# An antibody interface on a Hymenobacter DUF5675 protein

A lysine just beyond a short loop of asparagine, arginine and phenylalanine marks this site on the target, a DUF5675 family protein from Hymenobacter. It offers a binder both a charged tip and a long hydrocarbon stem. All structures and binding changes described here are computed predictions, untested by experiment.

The target sequence is: MKTATLVVTRKWLSKKCTVGQLTLNGILFCYTLEDVVRKSGEAKVHSATAIPAGTYPVILNISNRFKKLMPLVQNVPGFAGVRIHPGNTAADTQGCLLVGLSKMQTNDKIYNSQAAYEQLMAKLVEFDRITLTIQ

The starting antibody Fv is: VH: QVQLQESGPGLVKPSETLSLTCAVSGYSIAPSTLYGWIRQPPGKGLEWIGSILKNGYTDYNPSLKSRVTISVDTSKNQFSLKLSSVTAADTAVYYCAGIDFLPSYSENWGQGTLVTVSS VL: QSVLTQPPSVSAAPGQKVTISCSGSSSNIGRSIVSWYQQLPGTAPKRLIYDNNKRPSGIPDRFSGSKSGTSATLGITGLQTGDEADYYCGTGDKSTYEVFGGGTKLEIK

The two are predicted to dock like this:
């Protein structure tokens, strides 16, 4: 059984978004962008709130919207349909995790998201089990 | 070069189960490829039946879901369709297809096989 | 009645151009990517356009796709007699991977 362990380390938190780094089995892979991380007790803002820190199972299944195989993050308290997908800014997230090969110096945008996504997917399809840890 | 070929009985009696196999040749069933079944009644349009991934994830047309089972057999490099409780409305040409987005877009269809539901 | 509406037929002369429309809703074309398929007589369908406007390898650039709002359009320029076929649009719906339009017969006269 081959396991992919994805770890997102949130590094640049702002009022607009959250930028971090993704490792695959301990090796730095790409940057990430999420919605704003909100403190315990703050109200969740629909489609504009990062998922809670924690460890989640991930499966690969088909998105009817994009008509292709995509990662689905499972068992997220208070969230449904959380995916890893391409996108560059907080407006693109809708509660999901975006990936990119580089980031803007101001940490509110990532770049080359489609290429990062394709490279990540090329790796993930080779594994039997996938987990995602957000920290 | 990837090739897909449908096989199975061309005539099925009403109330019985329609059973088809799609043989994949050229390379092994891939985890990144979506394998599917599409049908077309004679003289009519296309209808998606359902799809399967190598890992066993299935997705079915809601209008057919209660009667459809799609499965994959990686040891034989095949995937299959079972459609239960058939009627004359299930008479159609049945196609199998594979869509792969990695490393680049590719799509392959079988030539199609007519299945007639008749007494 | 198909969820996606296409004209039943269109016709044009060789060398001309045509467009084929596909009308849907916010639950399908309005949120999901659109594909176009060509089906020559007696053959399996062939995807002409994926991801709204991209062509698979081997599809000439005289075939084009576009999408706006809840509608999509297939454009074909420099029409040839070999283009006579049925053309289908397809897209994801909320609960369904693929819904197809009813098809458009292109006649070359």
């Amino acid at each position: 059984m081959k396991t992919a362990t994805l770890v997102v380390t949130r590094k640049w938190l702002s009022k607009k978004c959250t930028v971090g780094q993704l490792t695959l089995n301990g090796i730095l892979f790409c940057y990430t962008l999420e919605d704003v991380v909100r403190k315990s007790g703050e109200a969740k803002v629909h489609s504009a709130t990062a998922i809670p820190a924690g460890t989640y199972p991930v499966i690969l299944n088909i998105s009817n919207r994009f008509k292709k195989l995509m990662p689905l993050v499972q068992n997220v308290p208070g969230f449904a349909g959380v995916r890893i997908h391409p996108g560059n800014t907080a407006a693109d997230t809708q509660g999901c995790l975006l990936v990119g090969l580089s980031k803007m110096q101001t940490n509110d945008k990532i770049y080359n998201s489609q290429a990062a996504y394709e490279q990540l997917m090329a790796k993930l399809v080779e594994f039997d089990r996938i987990t995602l840890t957000i920290q | 070069q990837v090739q897909l070929q449908e096989s199975g009985p061309g005539l099925v009696k009403p109330s019985e189960t329609l059973s088809l196999t799609c043989a994949v040749s050229g390379y092994s069933i891939a985890p990144s490829t979506l394998y599917g079944w599409i049908r077309q009644p004679p003289g009519k349009g296309l209808e998606w039946i359902g799809s399967i991934l190598k890992n066993g994830y299935t997705d079915y047309n809601p209008s057919l879901k209660s009667r459809v089972t799609i499965s994959v057999d990686t040891s034989k490099n095949q995937f299959s369709l079972k459609l239960s409780s058939v009627t004359a409305a299930d008479t159609a040409v049945y196609y199998c297809a594979g869509i792969d987005f990695l490393p680049s877009y590719s799509e392959n269809w079988g030539q199609g096989t007519l299945v007639t539901v008749s007494s | 009645q198909s969820v996606l509406t296409q004209p039943p037929s269109v016709s044009a002369a060789p060398g001309q151009k045509v467009t084929i429309s596909c009308s849907g809703s916010s639950s399908n074309i309005g949120r999901s990517i659109v594909s176009w398929y060509q089906q020559l007589p007696g053959t399996a369908p062939k995807r002409l356009i994926y991801d709204n406007n991209k062509r698979p390898s081997g599809i000439p650039d005289r075939f084009s796709g576009s999408k706006s709002g809840t509608s999509a359009t297939l454009g074909i320029t420099g029409l040839q007699t070999g283009d006579e076929a049925d053309y289908y649009c397809g897209t994801g719906d909320k609960s369904t991977y693929e819904v197809f339009g009813g098809g458009t017969k292109l006649e070359i006269k």

Binder residues carry HC or LC for the heavy or light chain and are numbered sequentially along each; residues without a prefix belong to the target.

At the start, LC E98 forms a salt bridge with K67, while LC Y97 lies against K67 and I62. CDR-L1 meets the loop of N64, R65 and F66. The heavy chain covers the flanking strands and reaches helical M121 and V125.

## The target loop and its flanks

Trial 1 combines HC L34A, LC S95N and LC Y97G, and predicted affinity is lower than for the starting design, which remains the running best. Beforehand, HC L34 and LC Y97 both rest on I62, and LC S95 only grazes N64. The variant cannot be placed reliably. Removing the leucine and tyrosine bulk plausibly uncovers I62, although the mutations cannot be judged separately.

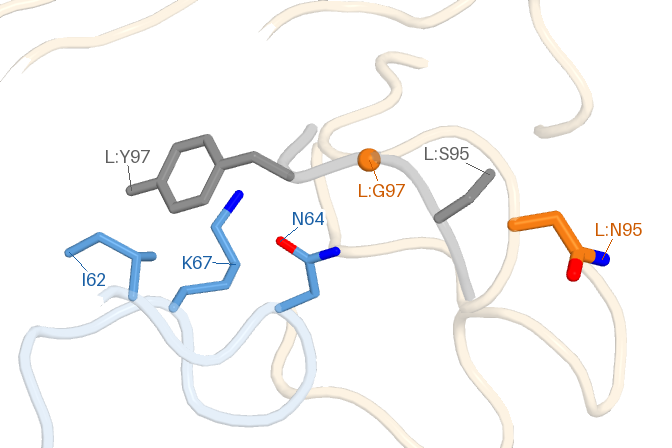
LC Y97G and LC S95N are overlaid on the earlier pose near I62, N64 and K67, with old side chains gray, new ones orange and target residues blue. Dashes in these pictures mark polar contacts in a single prediction; only those that persist from model to model count as bonds in the text.

Trial 2, LC I33L in CDR-L1, brings a predicted gain and becomes the running best. Leucine keeps the backbone hydrogen bond to R65 and the contact with F66 but leaves K67, while HC L102 gains contact with V125. Moving the side-chain branch away from the backbone may let the Fv settle more comfortably.

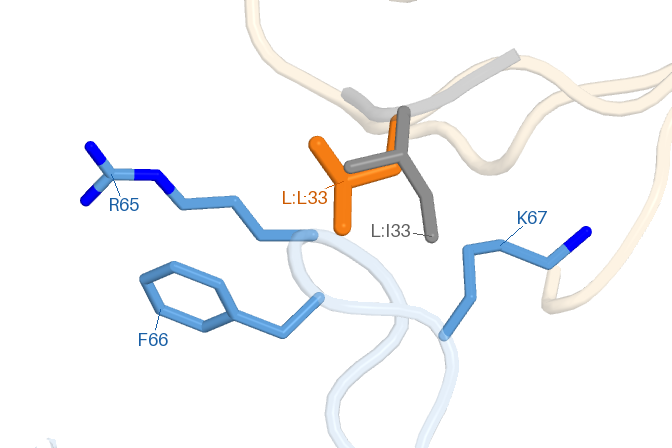
LC I33L is shown with R65, F66 and K67.

In trial 3, LC G92T in CDR-L3 causes a large predicted loss and is discarded. The glycine lies just within reach of N64 and K67, and no dependable pose emerges for threonine. The position may lack room for a branched side chain, or need a backbone shape that favors glycine.

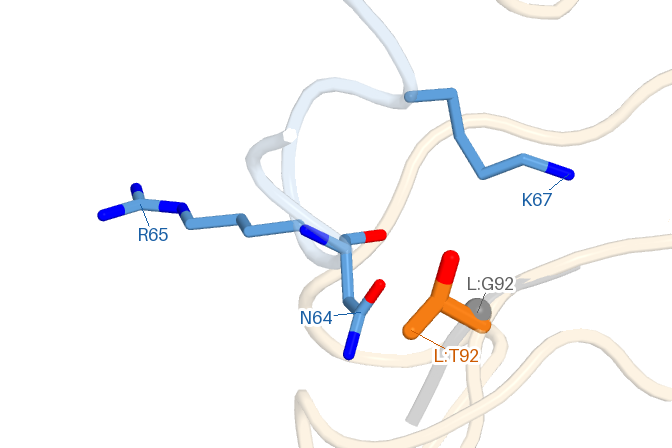
LC G92T is overlaid on the earlier pose beside N64, R65 and K67.

Trial 4 introduces LC S32E, LC L33G and LC Y97F, and the variant is predicted to bind far worse, so none is kept. The original residues contact R65, F66, and I62 with K67, respectively; their replacements have no reliable placement. Losing the leucine against F66 is one possible cause, but the added charge or missing tyrosine hydroxyl could also contribute.

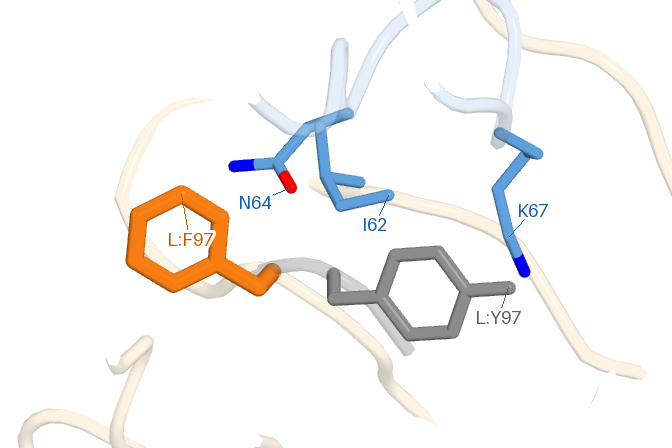
LC Y97F is superposed on the earlier pose with I62, N64 and K67.

With LC R31Y in trial 5, predicted affinity is higher, and the mutation joins the running best. The CDR-L1 arginine only brushes R65, whereas tyrosine lies against both N64 and R65. A backbone hydrogen bond to N64 also passes from LC Y97 to LC K94. The ring probably supplies a broader packing surface while removing a positive charge beside the target's arginine.

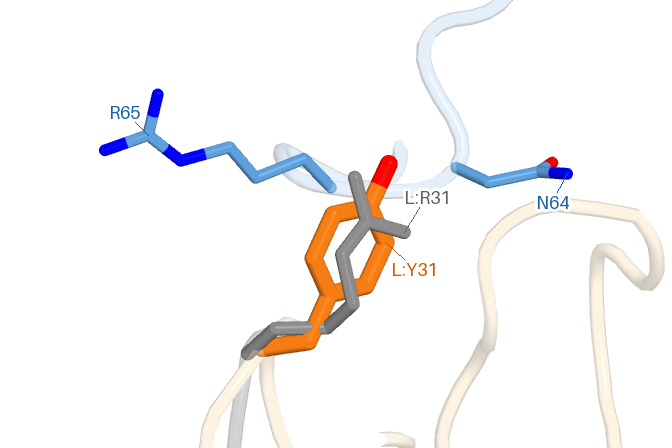
LC R31Y appears beside N64 and R65.

Trial 6 joins LC S32W, LC D93S and LC Y97H, which together are predicted to impair binding severely and are dropped. In the running best, LC S32 and LC D93 hydrogen-bond to N64, and LC Y97 covers I62 and K67. The new contacts are uncertain. Tryptophan may crowd the loop where serine fits, but its effect is not isolated.

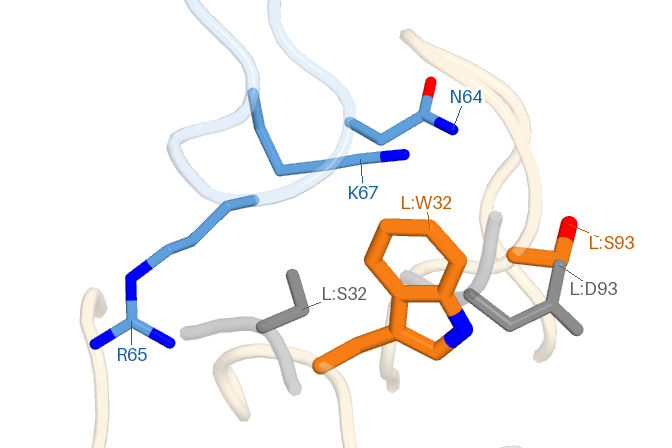
LC S32W and LC D93S are shown near N64, R65 and K67.

## The rim, from helix to loop

Trial 7, HC S32I in CDR-H1, leaves predicted affinity about the same and is not retained. Serine skims L69 and V125, while isoleucine makes fuller contact with V125. Elsewhere, LC Y97 regains its hydrogen bond to N64 and LC Y31 loses its packing there, so the changes may offset one another.

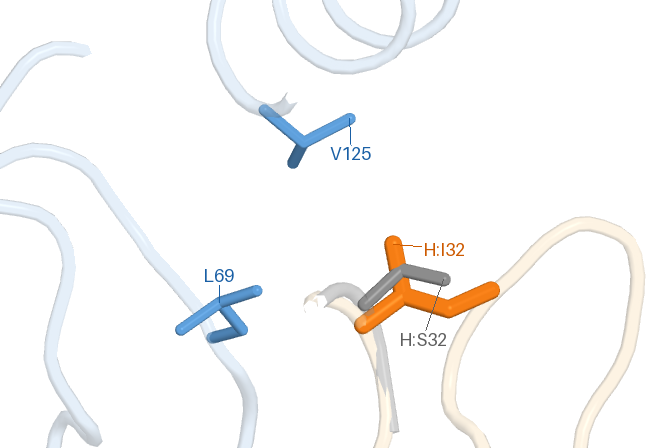
HC S32I is drawn with L69 and V125.

LC K94L, in trial 8, makes no appreciable difference to predicted binding, and the running best stands. The backbone hydrogen bond from this CDR-L3 position to N64 survives, although LC Y31 loses contact with N64. An interaction made through the backbone plausibly tolerates different side chains.

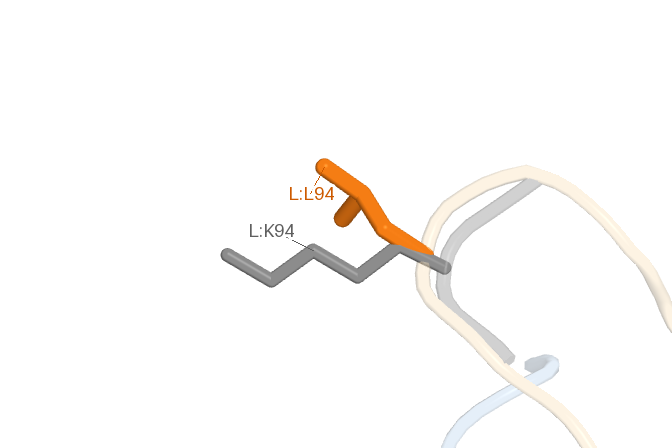
LC K94L is shown with no target residue close enough to draw.

Trial 9 tests HC S32N, with predicted affinity essentially unchanged, so serine stays. Asparagine has the same marginal contact with L69 and V125. HC L53 picks up N61, and a hydrogen bond to N64 moves from LC K94 to LC Y97. Taken with isoleucine, this suggests a permissive position.

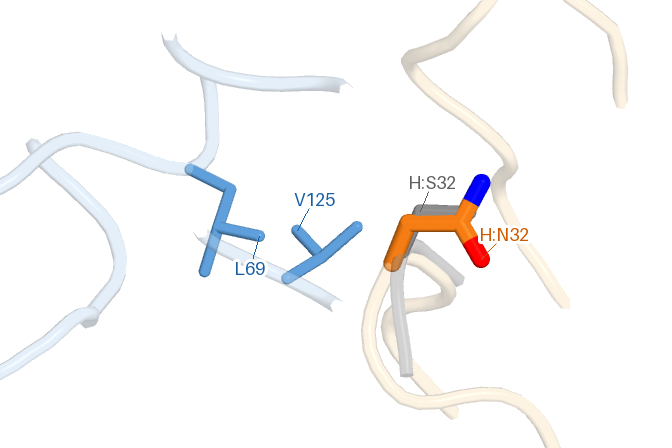
HC S32N appears near L69 and V125.

Trial 10 combines HC Y57W, HC Y105D and LC K94E for a predicted gain, and all are carried forward. In CDR-H2, tyrosine rests on I59, whereas tryptophan covers N61 and I62. HC position 105 has no persistent contact before or after, and LC E94 keeps the backbone bond to N64. The larger ring may fit the strand better, and the added negative charge may complement R65, K67 and K68, but no single mutation can take the credit.

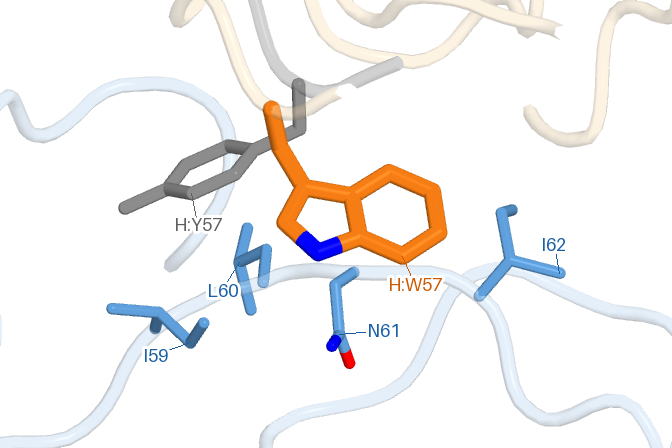
HC Y57W is shown alongside I59, L60, N61 and I62.

In trial 11, HC P31R, HC L53I and HC L102T together are predicted to be roughly neutral and are not adopted. Arginine keeps the proline's contact with V125, reaches F127 and forms a salt bridge with D128. However, isoleucine gives up L69, and threonine leaves M121 and only grazes V125. The new interactions may compensate for lost hydrophobic packing.

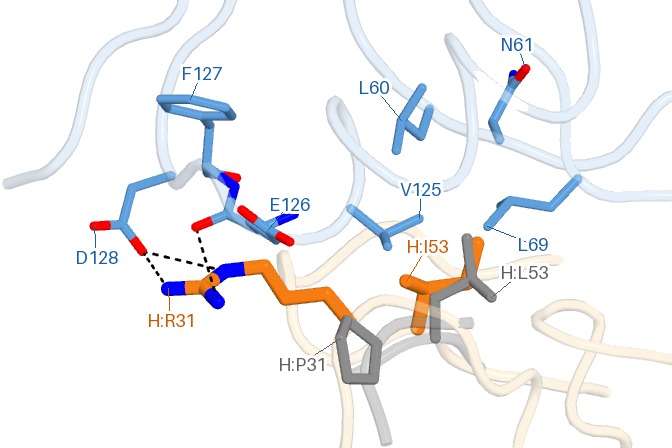
HC P31R and HC L53I are drawn with target residues including N61, L69, V125, F127 and D128.

## Around I62, F66 and K67

Trial 12, LC L33T, is predicted to bind about as well as the running best, which is retained. Threonine keeps F66 but loses the contact with K67 that leucine makes in this design, and LC Y97 loses its hydrogen bond to K67. A new salt bridge from HC D105 to K68 and a hydrogen bond from LC S32 to the R65 backbone may make up the difference.

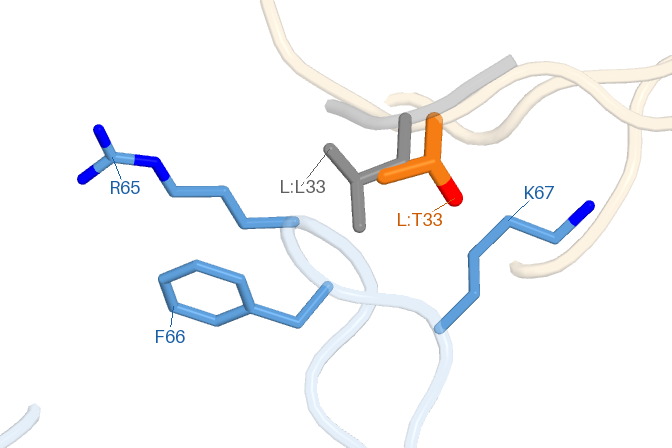
LC L33T appears with R65, F66 and K67.

Predicted affinity is far lower with HC L34P in trial 13, so this CDR-H1 leucine stays. Proline still touches I62 and adds K67, but the pose shifts. Despite new contacts elsewhere, HC N55 loses its hydrogen bond to the L60 backbone, HC W57 leaves N61, and HC F101 leaves I62. Proline restricts the backbone and lacks an amide hydrogen, which may disturb the neighboring loops.

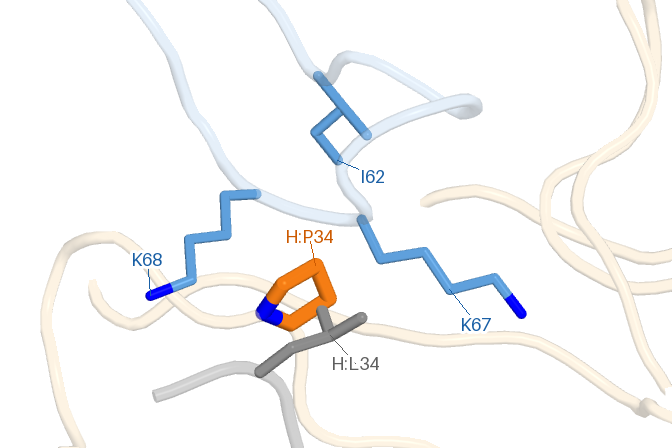
HC L34P is shown near I62, K67 and K68, with the old binder laid onto the new pose.

Trial 14, HC F101K in CDR-H3, yields no clear change in predicted binding and is not kept. Phenylalanine spans I62, K68 and L69; lysine retains I62 and hydrogen-bonds to the K67 backbone. Its hydrocarbon stem and this polar contact may together substitute for the ring.

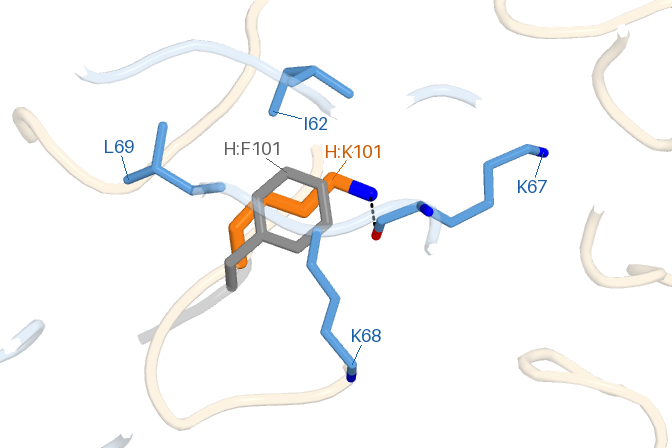
HC F101K is drawn with I62, K67, K68 and L69.

## The interface as a whole

The best design comes from trial 10 and is predicted to bind far better than the start. It carries HC Y57W, HC Y105D, LC R31Y, LC I33L and LC K94E.

Its sequence is: VH: QVQLQESGPGLVKPSETLSLTCAVSGYSIAPSTLYGWIRQPPGKGLEWIGSILKNGWTDYNPSLKSRVTISVDTSKNQFSLKLSSVTAADTAVYYCAGIDFLPSDSENWGQGTLVTVSS VL: QSVLTQPPSVSAAPGQKVTISCSGSSSNIGYSLVSWYQQLPGTAPKRLIYDNNKRPSGIPDRFSGSKSGTSATLGITGLQTGDEADYYCGTGDESTYEVFGGGTKLEIK

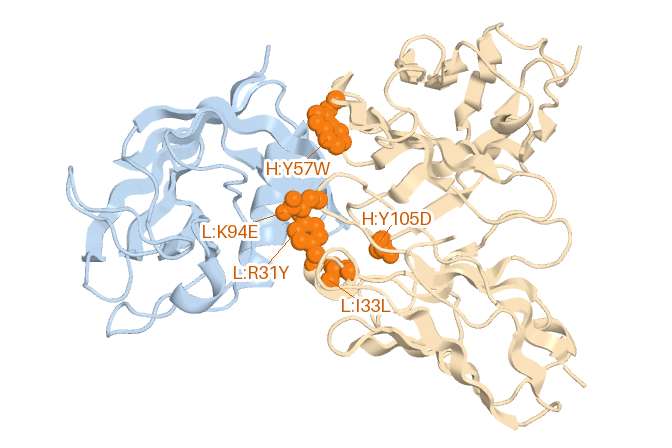
The final complex shows the target in pale blue, the binder in pale orange and side chains that differ from the start as orange spheres.

At the target loop, the predictions favor tyrosine at LC 31 against N64 and R65, and leucine over isoleucine at LC 33 against F66, with threonine a comparable alternative. They favor HC W57 over N61 and I62 together with acidic HC D105 and LC E94, though only as a set. In the modelled complex, hydrophobic HC L34, HC L53 and HC L102 cover I62, L69 and the helix, while aromatic LC Y97 and acidic LC E98 hold K67. HC 32, HC 101 and LC 94 tolerate the alternatives tried.

The predictions argue against threonine at LC 92 and proline at HC 34. Combinations replacing the small LC S32 or the aromatic LC Y97 also fare poorly, so both are best preserved, although neither is tested alone.